Nanobody variants against NADH dehydrogenase 1 alpha subcomplex assembly factor 3

The target is NADH dehydrogenase [ubiquinone] 1 alpha subcomplex assembly factor 3 from Roseobacteraceae: MAREGQTMIGQGMQLNEVTFSEARPVDGYGPGFFRVGGVLHNGALLVTATRLSSWGGYEDSASLIALVGTVDVVFIGTGSEIAHIPTALRQKLEEAGLGVEVMNSPAACRTYNVLLSEGRRIALAVLPV

The starting nanobody, numbered sequentially like the target rather than by an antibody scheme: QVQLVESGGGLVQPGGSLRLSCAASGFKVKNYSMGWFRQDPGKEREFVAALNPLFGTTAYADSVKGRFTISRDNAKNTLYLQMNNPKPEDTAVYYCARFQSFQGAPKEKNVAYWGQGTQVTVSS

Computed backbone of the complex, before any changes:
Amino acid sequence: MAREGQTMIGQGMQLNEVTFSEARPVDGYGPGFFRVGGVLHNGALLVTATRLSSWGGYEDSASLIALVGTVDVVFIGTGSEIAHIPTALRQKLEEAGLGVEVMNSPAACRTYNVLLSEGRRIALAVLPV
Amino acid sequence: QVQLVESGGGLVQPGGSLRLSCAASGFKVKNYSMGWFRQDPGKEREFVAALNPLFGTTAYADSVKGRFTISRDNAKNTLYLQMNNPKPEDTAVYYCARFQSFQGAPKEKNVAYWGQGTQVTVSS
């Protein structure tokens, strides 16, 4: 009985990354949190078909660039309202070969779920509402 | 830096064929919705064709369906427009475009980057 997506505080240890045997949709969200595969996660998230982890936001380009070769496009959710992402972040990701699509976080989650269900190679990097 | 450079325009006879190319740099064509527009002087750019790589779908203006084919070569990072059976009405400057979003309608207002354009002239 594994508790996916839970921030694990066991014996002084916290795991910020969860792996999936099957893809899990983002099935809910609210102020400061997301629900992925029925489990709540606080804060910004980075989600793929096989993994979920905390995302460091716009300053954390490294975790996104680590997905080169694994995903083709990253959907960036900007929170409750669409906003511009830093130009340097977009350029760095595009030059590394990733596609970048920017939406508000609810739209990003919905788009991610649709494309995930179609087996597309995508990632979701979302700020909470 | 995103750049789109069209080539392959020129003079073609009705019923012939011509292939336009759009060499892209600064991004991978496999990761973005792209398309072709065309323009007569003094008018808005008119949609011709678009390709959405995430959904594997294409769209065409009614005026070119069955005659024009949009395609890409991911290894060459190049978008193409194959123009078969062109008509004098197809005479225009043709522009390569990268769209802002995968899910927007293929309209001029939804284009993020344009090429410089290449002239196609279909002689009578």
């Amino acid at each position: 009985m594994a508790r996916e997506g839970q921030t694990m505080i066991g014996q002084g240890m916290q795991l910020n990354e969860v792996t999936f045997s099957e893809a899990r949709p983002v099935d809910g969200y609210g102020p400061g949190f997301f629900r992925v595969g029925g489990v709540l996660h606080n804060g910004a998230l980075l989600v793929t078909a096989t993994r979920l982890s905390s995302w460091g936001g716009y300053e954390d380009s490294a975790s996104l660039i680590a997905l080169v070769g694994t995903v083709d496009v990253v959907f960036i959710g900007t929170g409750s309202e669409i906003a511009h992402i830093p130009t340097a972040l977009r350029q760095k990701l595009e030059e590394a070969g990733l596609g970048v699509e920017v939406m508000n976080s609810p739209a990003a989650c919905r788009t991610y779920n649709v494309l995930l269900s179609e087996g597309r190679r995508i990632a979701l990097a979302v700020l909470p509402v | 830096q995103v750049q789109l450079v069209e080539s392959g325009g020129g003079l073609v006879q009705p019923g012939g064929s011509l292939r336009l190319s759009c060499a892209a740099s600064g991004f991978k064509v496999k990761n973005y919705s792209m398309g072709w527009f065309r323009q007569d002087p003094g008018k808005e750019r008119e949609f011709v064709a678009a390709l959405n790589p995430l959904f594997g779908t294409t769209a065409y203006a009614d005026s070119v369906k069955g005659r024009f084919t949009i395609s890409r070569d991911n290894a060459k990072n190049t978008l193409y427009l194959q123009m078969n059976n062109p008509k004098p009405e197809d005479t225009a400057v043709y522009y390569c475009a990268r769209f802002q979003s995968f899910q927007g309608a293929p309209k001029e207002k939804n284009v993020a980057y344009w090429g410089q354009g290449t002239q196609v002239t279909v002689s009578s």

Nothing here was tested at the bench, so all structures and all effects on binding are computed predictions.

1. In the nanobody's CDR2, Leu54 rests against target Val73, and its backbone hydrogen-bonds to target Arg120. What does Leu54Ser do to the starting design? It is predicted to destabilize the complex severely, and no reliable binding pose emerges. Serine has the same backbone groups as leucine, so the likely cause is the side chain, which is too small and polar to cover a hydrophobic spot. The starting design remains the current lead.

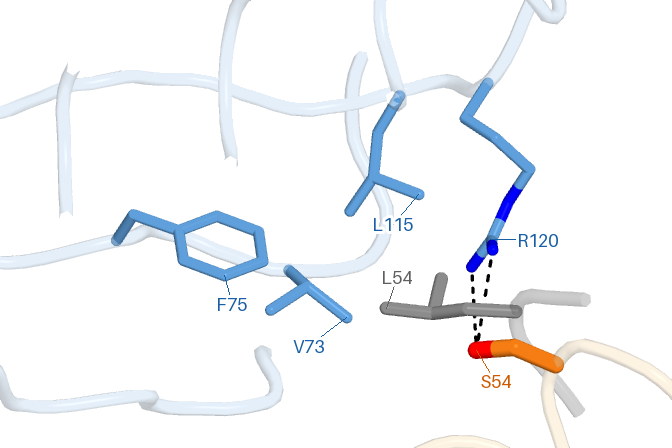
Leu54Ser near target Val73, Phe75, Leu115 and Arg120, with the old side chain in gray, the new one in orange and target residues in blue. These views use one predicted model apiece and draw its polar contacts as dashes; a bond that most other predictions lack is treated as absent in the text.

2. Lys28 in CDR1 lies against target Gly97, while Gln103 in CDR3 only grazes target Met103 and Thr111. How does a variant with Lys28Tyr and Gln103Gly fare? The pair is predicted to be highly damaging, leaving the nanobody's placement uncertain. A rigid ring may fit poorly beside the Gly97 loop, or glycine may loosen CDR3, but the two effects cannot be separated.

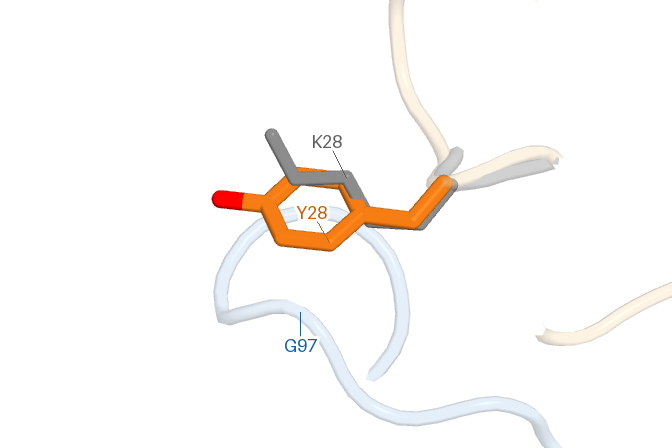
Lys28Tyr beside target Gly97.

3. Lys30 in CDR1 forms a salt bridge with target Asp72. Arg98 in CDR3 forms another with target Glu94, although it also sits near the like charge of target Arg90. What follows from Lys30Met with Arg98Lys? Binding is predicted to weaken sharply, and the model finds no convincing arrangement of the chains. Methionine cannot form a salt bridge, and lysine keeps arginine's charge but has less reach and fewer hydrogen-bond donors. Either could be responsible.

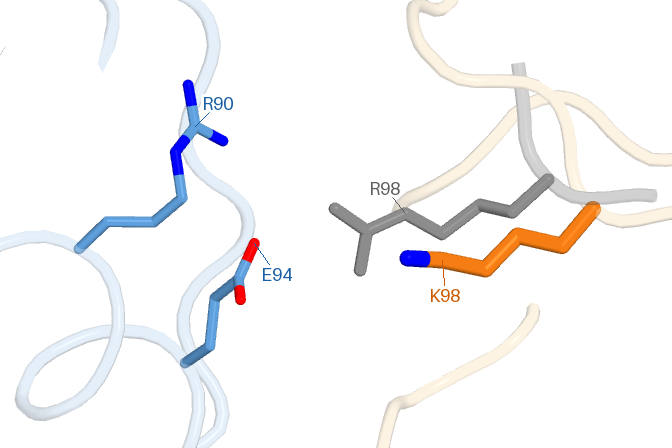
Arg98Lys with target Arg90 and Glu94.

4. Asn31 in CDR1 hydrogen-bonds to the backbone of target Asp72 and Gly97 and nestles against Asp72, Val73 and Gly99. Leu54 covers target Val73. What happens when Asn31Gly joins Leu54Gln? This variant is expected to hurt badly and has no dependable pose. Glycine removes the amide that links two target loops, while glutamine brings a polar group to a hydrophobic surface, so both mutations are plausible causes.

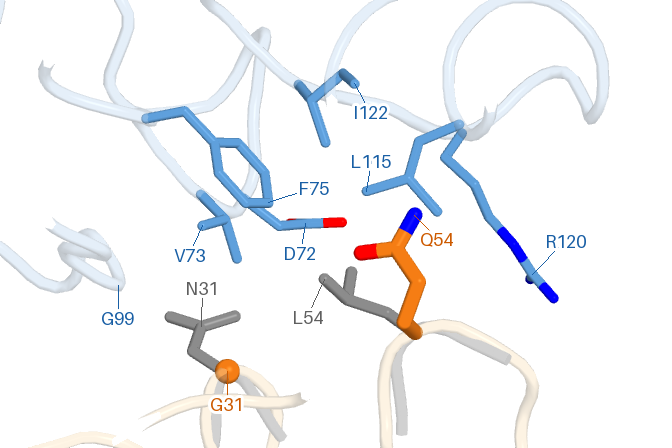
Asn31Gly and Leu54Gln laid onto the earlier design's pose, near target Asp72, Val73, Gly99, Leu115 and Arg120.

5. Binder Lys28 touches target Gly97, and binder Lys30 pairs with target Asp72. What is the effect of Lys28Asn together with Lys30Leu? A large destabilization is predicted, with no clear binding mode. CDR1 gives up both of its positive charges beside an acidic part of the target. Losing the Asp72 salt bridge is a reasonable suspect, as in variant 3, though again a second mutation clouds the answer.

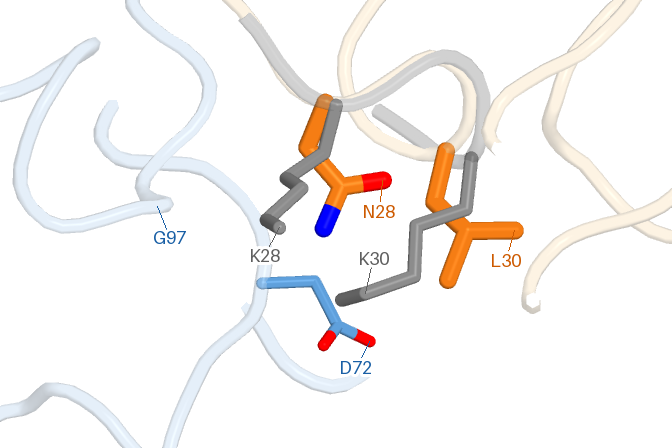
Lys28Asn and Lys30Leu laid onto the earlier design's pose, beside target Asp72 and Gly97.

6. Binder Arg98 sits between an attraction to target Glu94 and a repulsion from target Arg90, and binder Gln103 skims target Met103 and Thr111. How do Arg98Asp and Gln103Ser change things? They are predicted to weaken binding greatly, and the model cannot place the nanobody with confidence. Aspartate might suit Arg90, but it would turn the Glu94 salt bridge into a meeting of negative charges. The shorter side chain at 103 may also contribute.

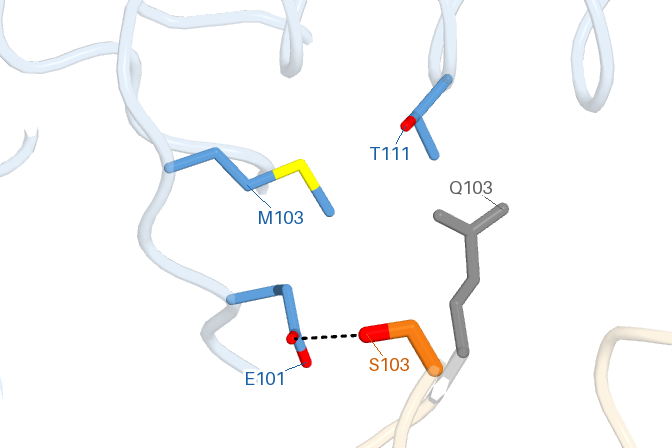
Gln103Ser near target Glu101, Met103 and Thr111.

7. Tyr32 in CDR1 lies across target Glu94 and Gly99, hydrogen-bonding to Glu94 and to the backbone of target Val100. What does Tyr32Val bring? On its own, this mutation is predicted to be very damaging, and no trustworthy pose remains. Valine has neither the broad ring nor the hydroxyl, so it probably sacrifices surface contact and hydrogen bonding at once.

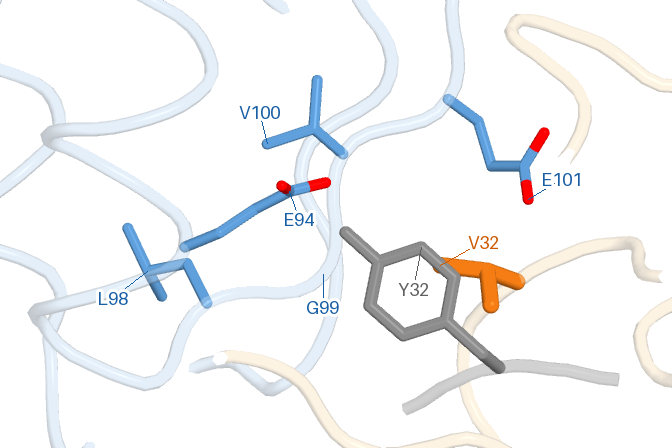
Tyr32Val with target Glu94, Gly99, Val100 and Glu101.

8. In CDR2, Leu54 meets target Val73 and Phe55 leans on target Leu115 and Glu118, while both use their backbones to hydrogen-bond to target Arg120. What comes of Leu54Ser plus Phe55Leu? The complex is predicted to be far less stable, with its geometry unresolved. Leu54Ser did much the same alone, so this shows only that leucine at 55 does not rescue it. The starting design is still the current lead.

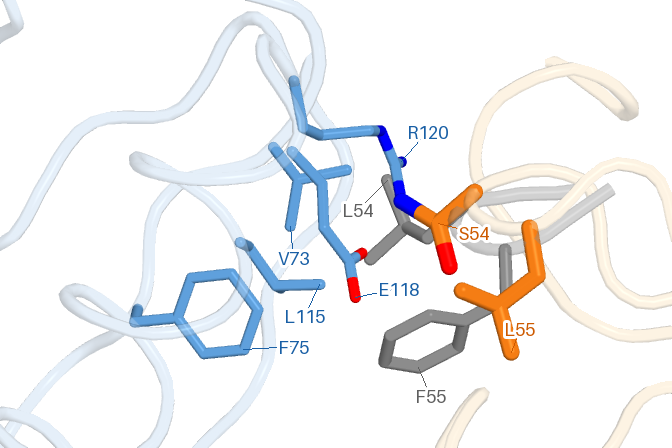
Leu54Ser and Phe55Leu near target Val73, Phe75, Leu115, Glu118 and Arg120.

9. Binder Gln103 makes only glancing contact with target Met103 and Thr111. What does Gln103Phe do? It is predicted to stabilize the complex greatly, and the variant becomes the current lead. The new ring settles against target Phe75, Glu101, Met103 and Thr111. Nearby, binder Leu54 gains contact with target Leu115, and binder Phe102 gives up its contact with Phe75. The likely explanation is that an aromatic side chain fills a largely hydrophobic patch that the polar glutamine left mostly unused.

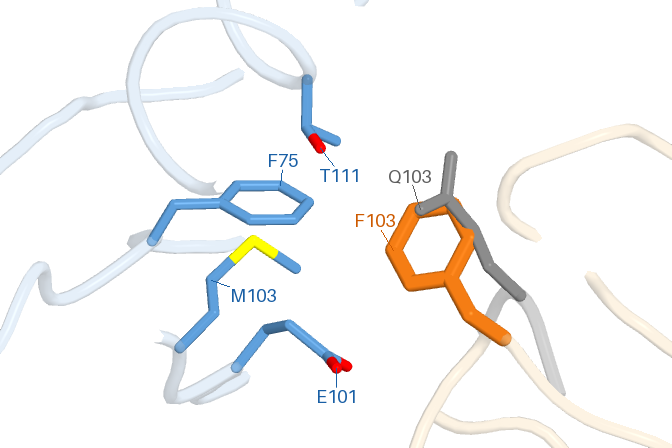
Gln103Phe among target Phe75, Glu101, Met103 and Thr111.

10. Binder Phe103 now sits against target Phe75, Glu101, Met103 and Thr111. How does Phe103Arg compare with the current lead? It is expected to hurt considerably. The arginine just brushes Thr111 and forms no salt bridge with Glu101, and binder Leu54 loses its contact with target Leu115. Together with the glutamine result, this suggests that the site rewards nonpolar surface more than length or charge. Phe103 stays.

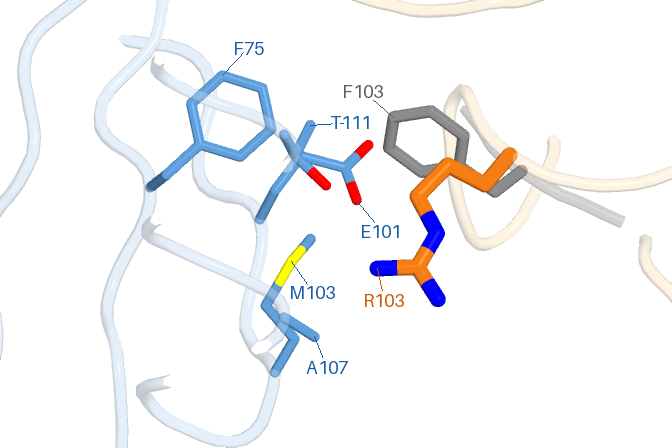
Phe103Arg near target Phe75, Glu101, Met103, Ala107 and Thr111.

11. Gly26 in CDR1 is at the fringe of target Glu94 and Glu95, and Ser101 in CDR3 hydrogen-bonds to target Glu101. What results from Gly26Gln with Ser101Arg? Binding is predicted to become much weaker. Gln26 stays peripheral, and Arg101 hardly reaches Glu101 despite its opposite charge. Binder Asn31 gains contact with target Val73 and binder Phe102 returns to target Phe75, but Phe103 comes away from target Phe75, Glu101 and Met103. The bulky arginine may push CDR3 out of position, although a role for Gln26 cannot be excluded.

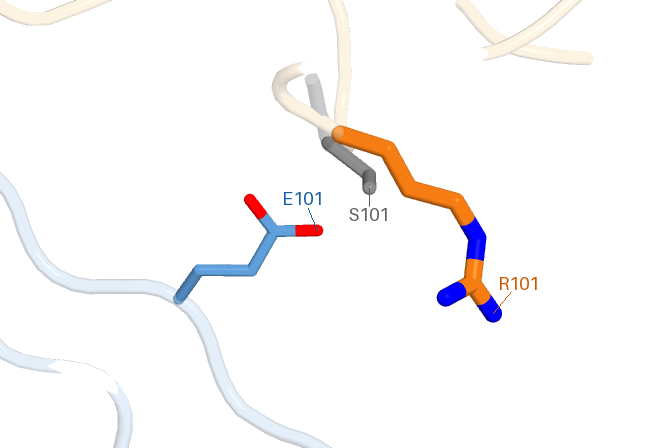
Ser101Arg beside target Glu101.

12. In the current lead, binder Leu54 contacts target Leu115 and makes its backbone hydrogen bond to Arg120. Binder Phe102 contacts target Val73 and makes a backbone hydrogen bond to Glu101. What do Leu54Phe and Phe102Leu do together? They are predicted to be advantageous, and this variant takes over as the current lead. Phe54 spreads across target Val73, Leu115, Arg120 and Ile122, Leu102 lies along Glu101, and both backbone hydrogen bonds persist. The larger residue at 54 probably covers the hydrophobic surface better, perhaps with the smaller one at 102 making room, but neither can be credited alone.

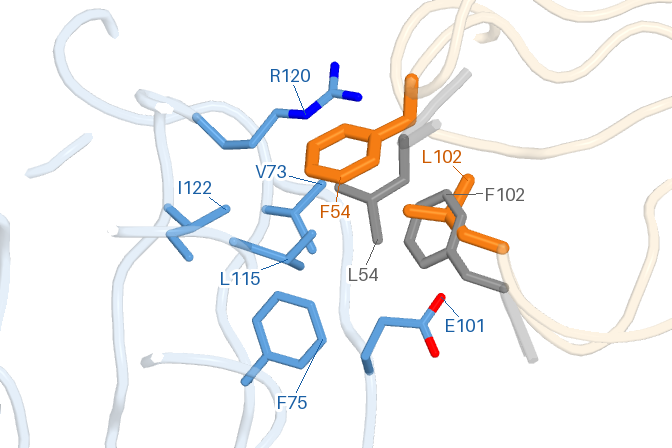
Leu54Phe and Phe102Leu with target Val73, Phe75, Glu101, Leu115, Arg120 and Ile122.

13. Binder Asn31 still hydrogen-bonds to the backbone of target Asp72 and Gly97 and touches Asp72 and Gly99, while binder Ser101 hydrogen-bonds to target Glu101. What is the effect of Asn31Glu and Ser101Val? The model predicts heavy damage and offers no reliable pose. Glutamate would bring a negative charge close to Asp72, and valine has no hydroxyl for Glu101. Either change, or both, could account for the result.

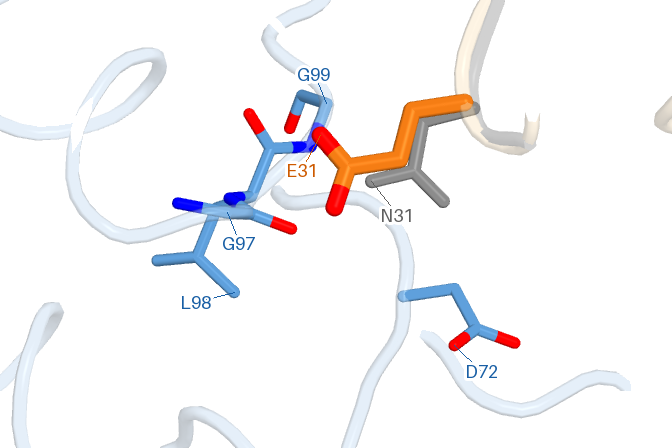
Asn31Glu laid onto the earlier design's pose, near target Asp72, Gly97, Leu98 and Gly99.

14. Binder Tyr32 covers target Glu94 and Gly99 and hydrogen-bonds to Glu94 and the Val100 backbone. Binder Leu102 lies along target Glu101, to which its backbone hydrogen-bonds. How does Tyr32Ile with Leu102Lys fare? It is predicted to destabilize the complex strongly, leaving the binding mode in doubt. Isoleucine has the same shortcomings that valine had at 32, which may be explanation enough, so little can be concluded about lysine at 102.

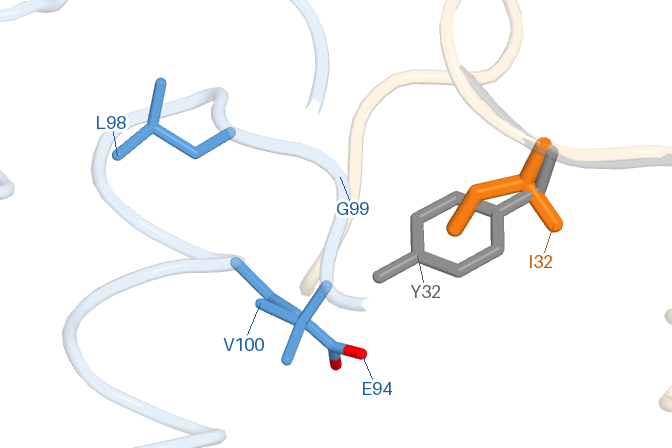
Tyr32Ile laid onto the earlier design's pose, with target Glu94, Leu98, Gly99 and Val100.

15. Binder Gly26 has only faint contact with target Glu94 and Glu95, whereas binder Tyr32 engages Glu94, Gly99 and Val100 closely. What happens with Gly26Ser and Tyr32Glu? The combination is expected to hurt a great deal. Ser26 remains at the edge, while Glu32 makes none of the tyrosine's contacts and puts its negative charge near Glu94. Lost contact and added repulsion make position 32 the likelier cause.

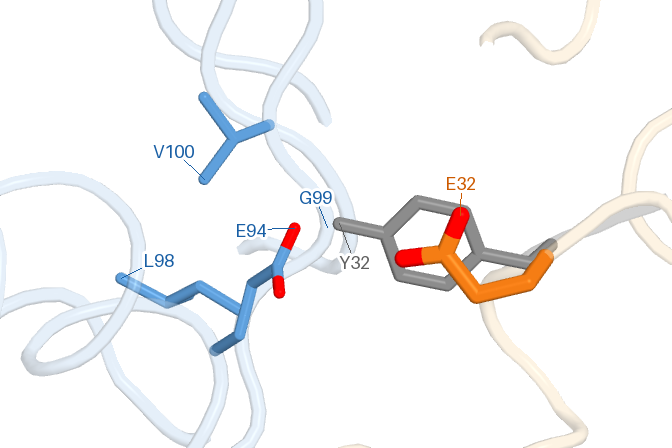
Tyr32Glu near target Glu94, Leu98, Gly99 and Val100.

16. The amide of binder Asn31 sits by target Asp72 and Gly99, hydrogen-bonding to the backbone of Asp72 and Gly97. What does Asn31Asp do alone? It is predicted to weaken binding drastically, and the model settles on no credible pose. The two side chains are nearly identical in shape, so chemistry is the probable reason. Aspartate cannot donate hydrogen bonds to backbone carbonyls, and it carries the same charge as Asp72.

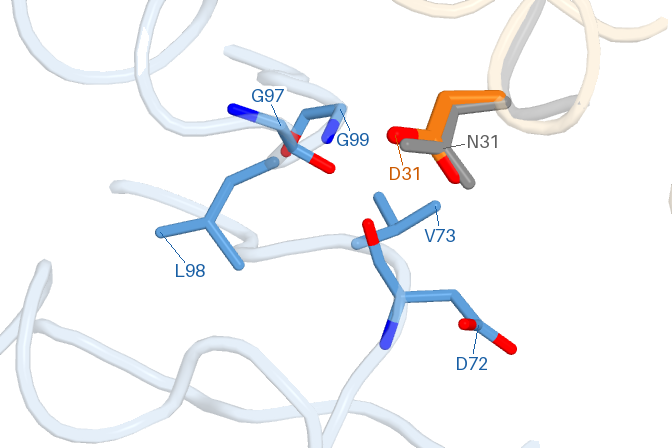
Asn31Asp laid onto the earlier design's pose, near target Asp72, Val73, Gly97 and Gly99.

17. Binder Tyr32 holds target Glu94, Gly99 and the Val100 backbone, and binder Phe55 touches target Leu115 and Arg120 only lightly in the current lead. What follows from Tyr32Lys with Phe55Met? This variant is predicted to be highly damaging. Lys32 forms salt bridges with target Glu94 and Glu101 and keeps the hydrogen bond to Val100, but it comes near the positive Arg90 and loses the ring's snug fit on Glu94 and Gly99. Met55 makes the same light contacts as before. The new salt bridges apparently do not make up for the ring, though the methionine may share responsibility.

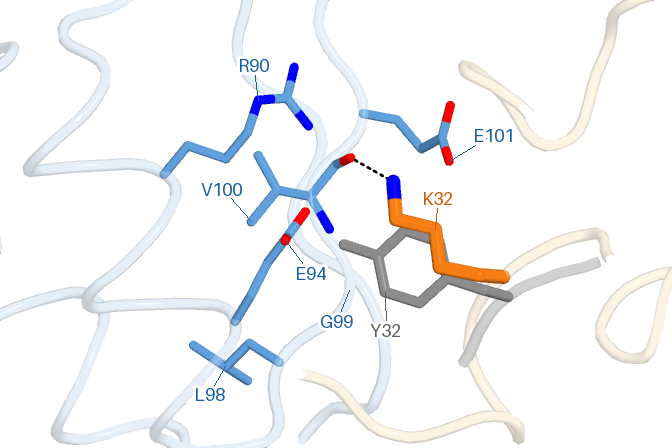
Tyr32Lys among target Arg90, Glu94, Gly99, Val100 and Glu101.

18. Binder Lys28 lies against target Gly97, and Pro53 in CDR2 has no lasting contact with the target. What do Lys28Arg and Pro53Gly do? They are predicted to strengthen binding, and the variant becomes the current lead. Arg28 keeps the Gly97 contact, Gly53 remains clear of the target, and binder Phe54 loses contact with target Leu115. These contacts do not explain the gain. Glycine might let CDR2 relax, but neither mutation was tried alone.

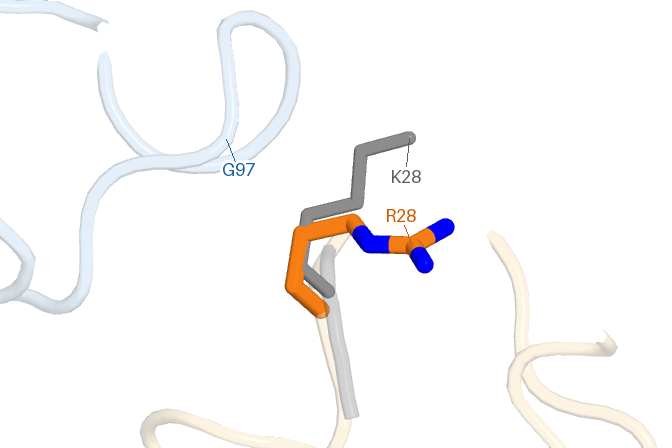
Lys28Arg beside target Gly97.

The best design overall is variant 18, which carries Lys28Arg, Pro53Gly, Leu54Phe, Phe102Leu and Gln103Phe. Its modelled interface is a confident one, and it is predicted to bind far better than the starting nanobody.

Its sequence is: QVQLVESGGGLVQPGGSLRLSCAASGFRVKNYSMGWFRQDPGKEREFVAALNGFFGTTAYADSVKGRFTISRDNAKNTLYLQMNNPKPEDTAVYYCARFQSLFGAPKEKNVAYWGQGTQVTVSS

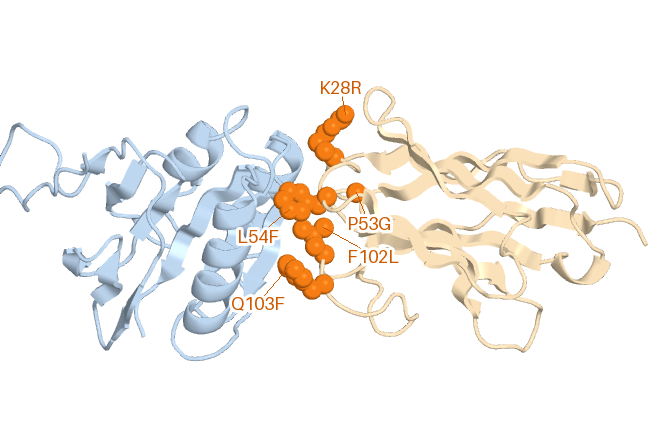
The whole final complex, with the target in pale blue, the binder in pale orange and the side chains that differ from the start as orange spheres.

For this target, the predictions favor a binder that covers a hydrophobic surface and matches the polar groups beside it closely. The clearest preference is for phenylalanine at binder position 103, against target Phe75, Glu101, Met103 and Thr111, where glutamine and arginine both do much worse. Position 54 appears to need a large hydrophobic side chain over target Val73 and its neighbors, with its backbone hydrogen-bonded to Arg120. The best design has phenylalanine there, paired with leucine at 102, while Phe55 rests on target Leu115 and Arg120.

On the polar side, the predictions favor keeping binder Asn31 as a neutral hydrogen-bonding partner for the backbone of target Asp72 and Gly97, and binder Tyr32 for its ring and hydroxyl at target Glu94, Gly99 and Val100. The binder's Lys30, Arg98 and Ser101 also seem worth keeping for target Asp72, Glu94 and Glu101 respectively, although each was changed only alongside another residue. Arg28 and Gly53 are supported only as a pair.

The predictions argue against acidic side chains facing target Asp72 or Glu94, small or polar residues at binder positions 54 and 103, and loss of the tyrosine at 32. They also caution against adding a positive charge simply because a target glutamate is near, since every variant that did so at 32, 101, 102 or 103 is predicted to bind much more weakly.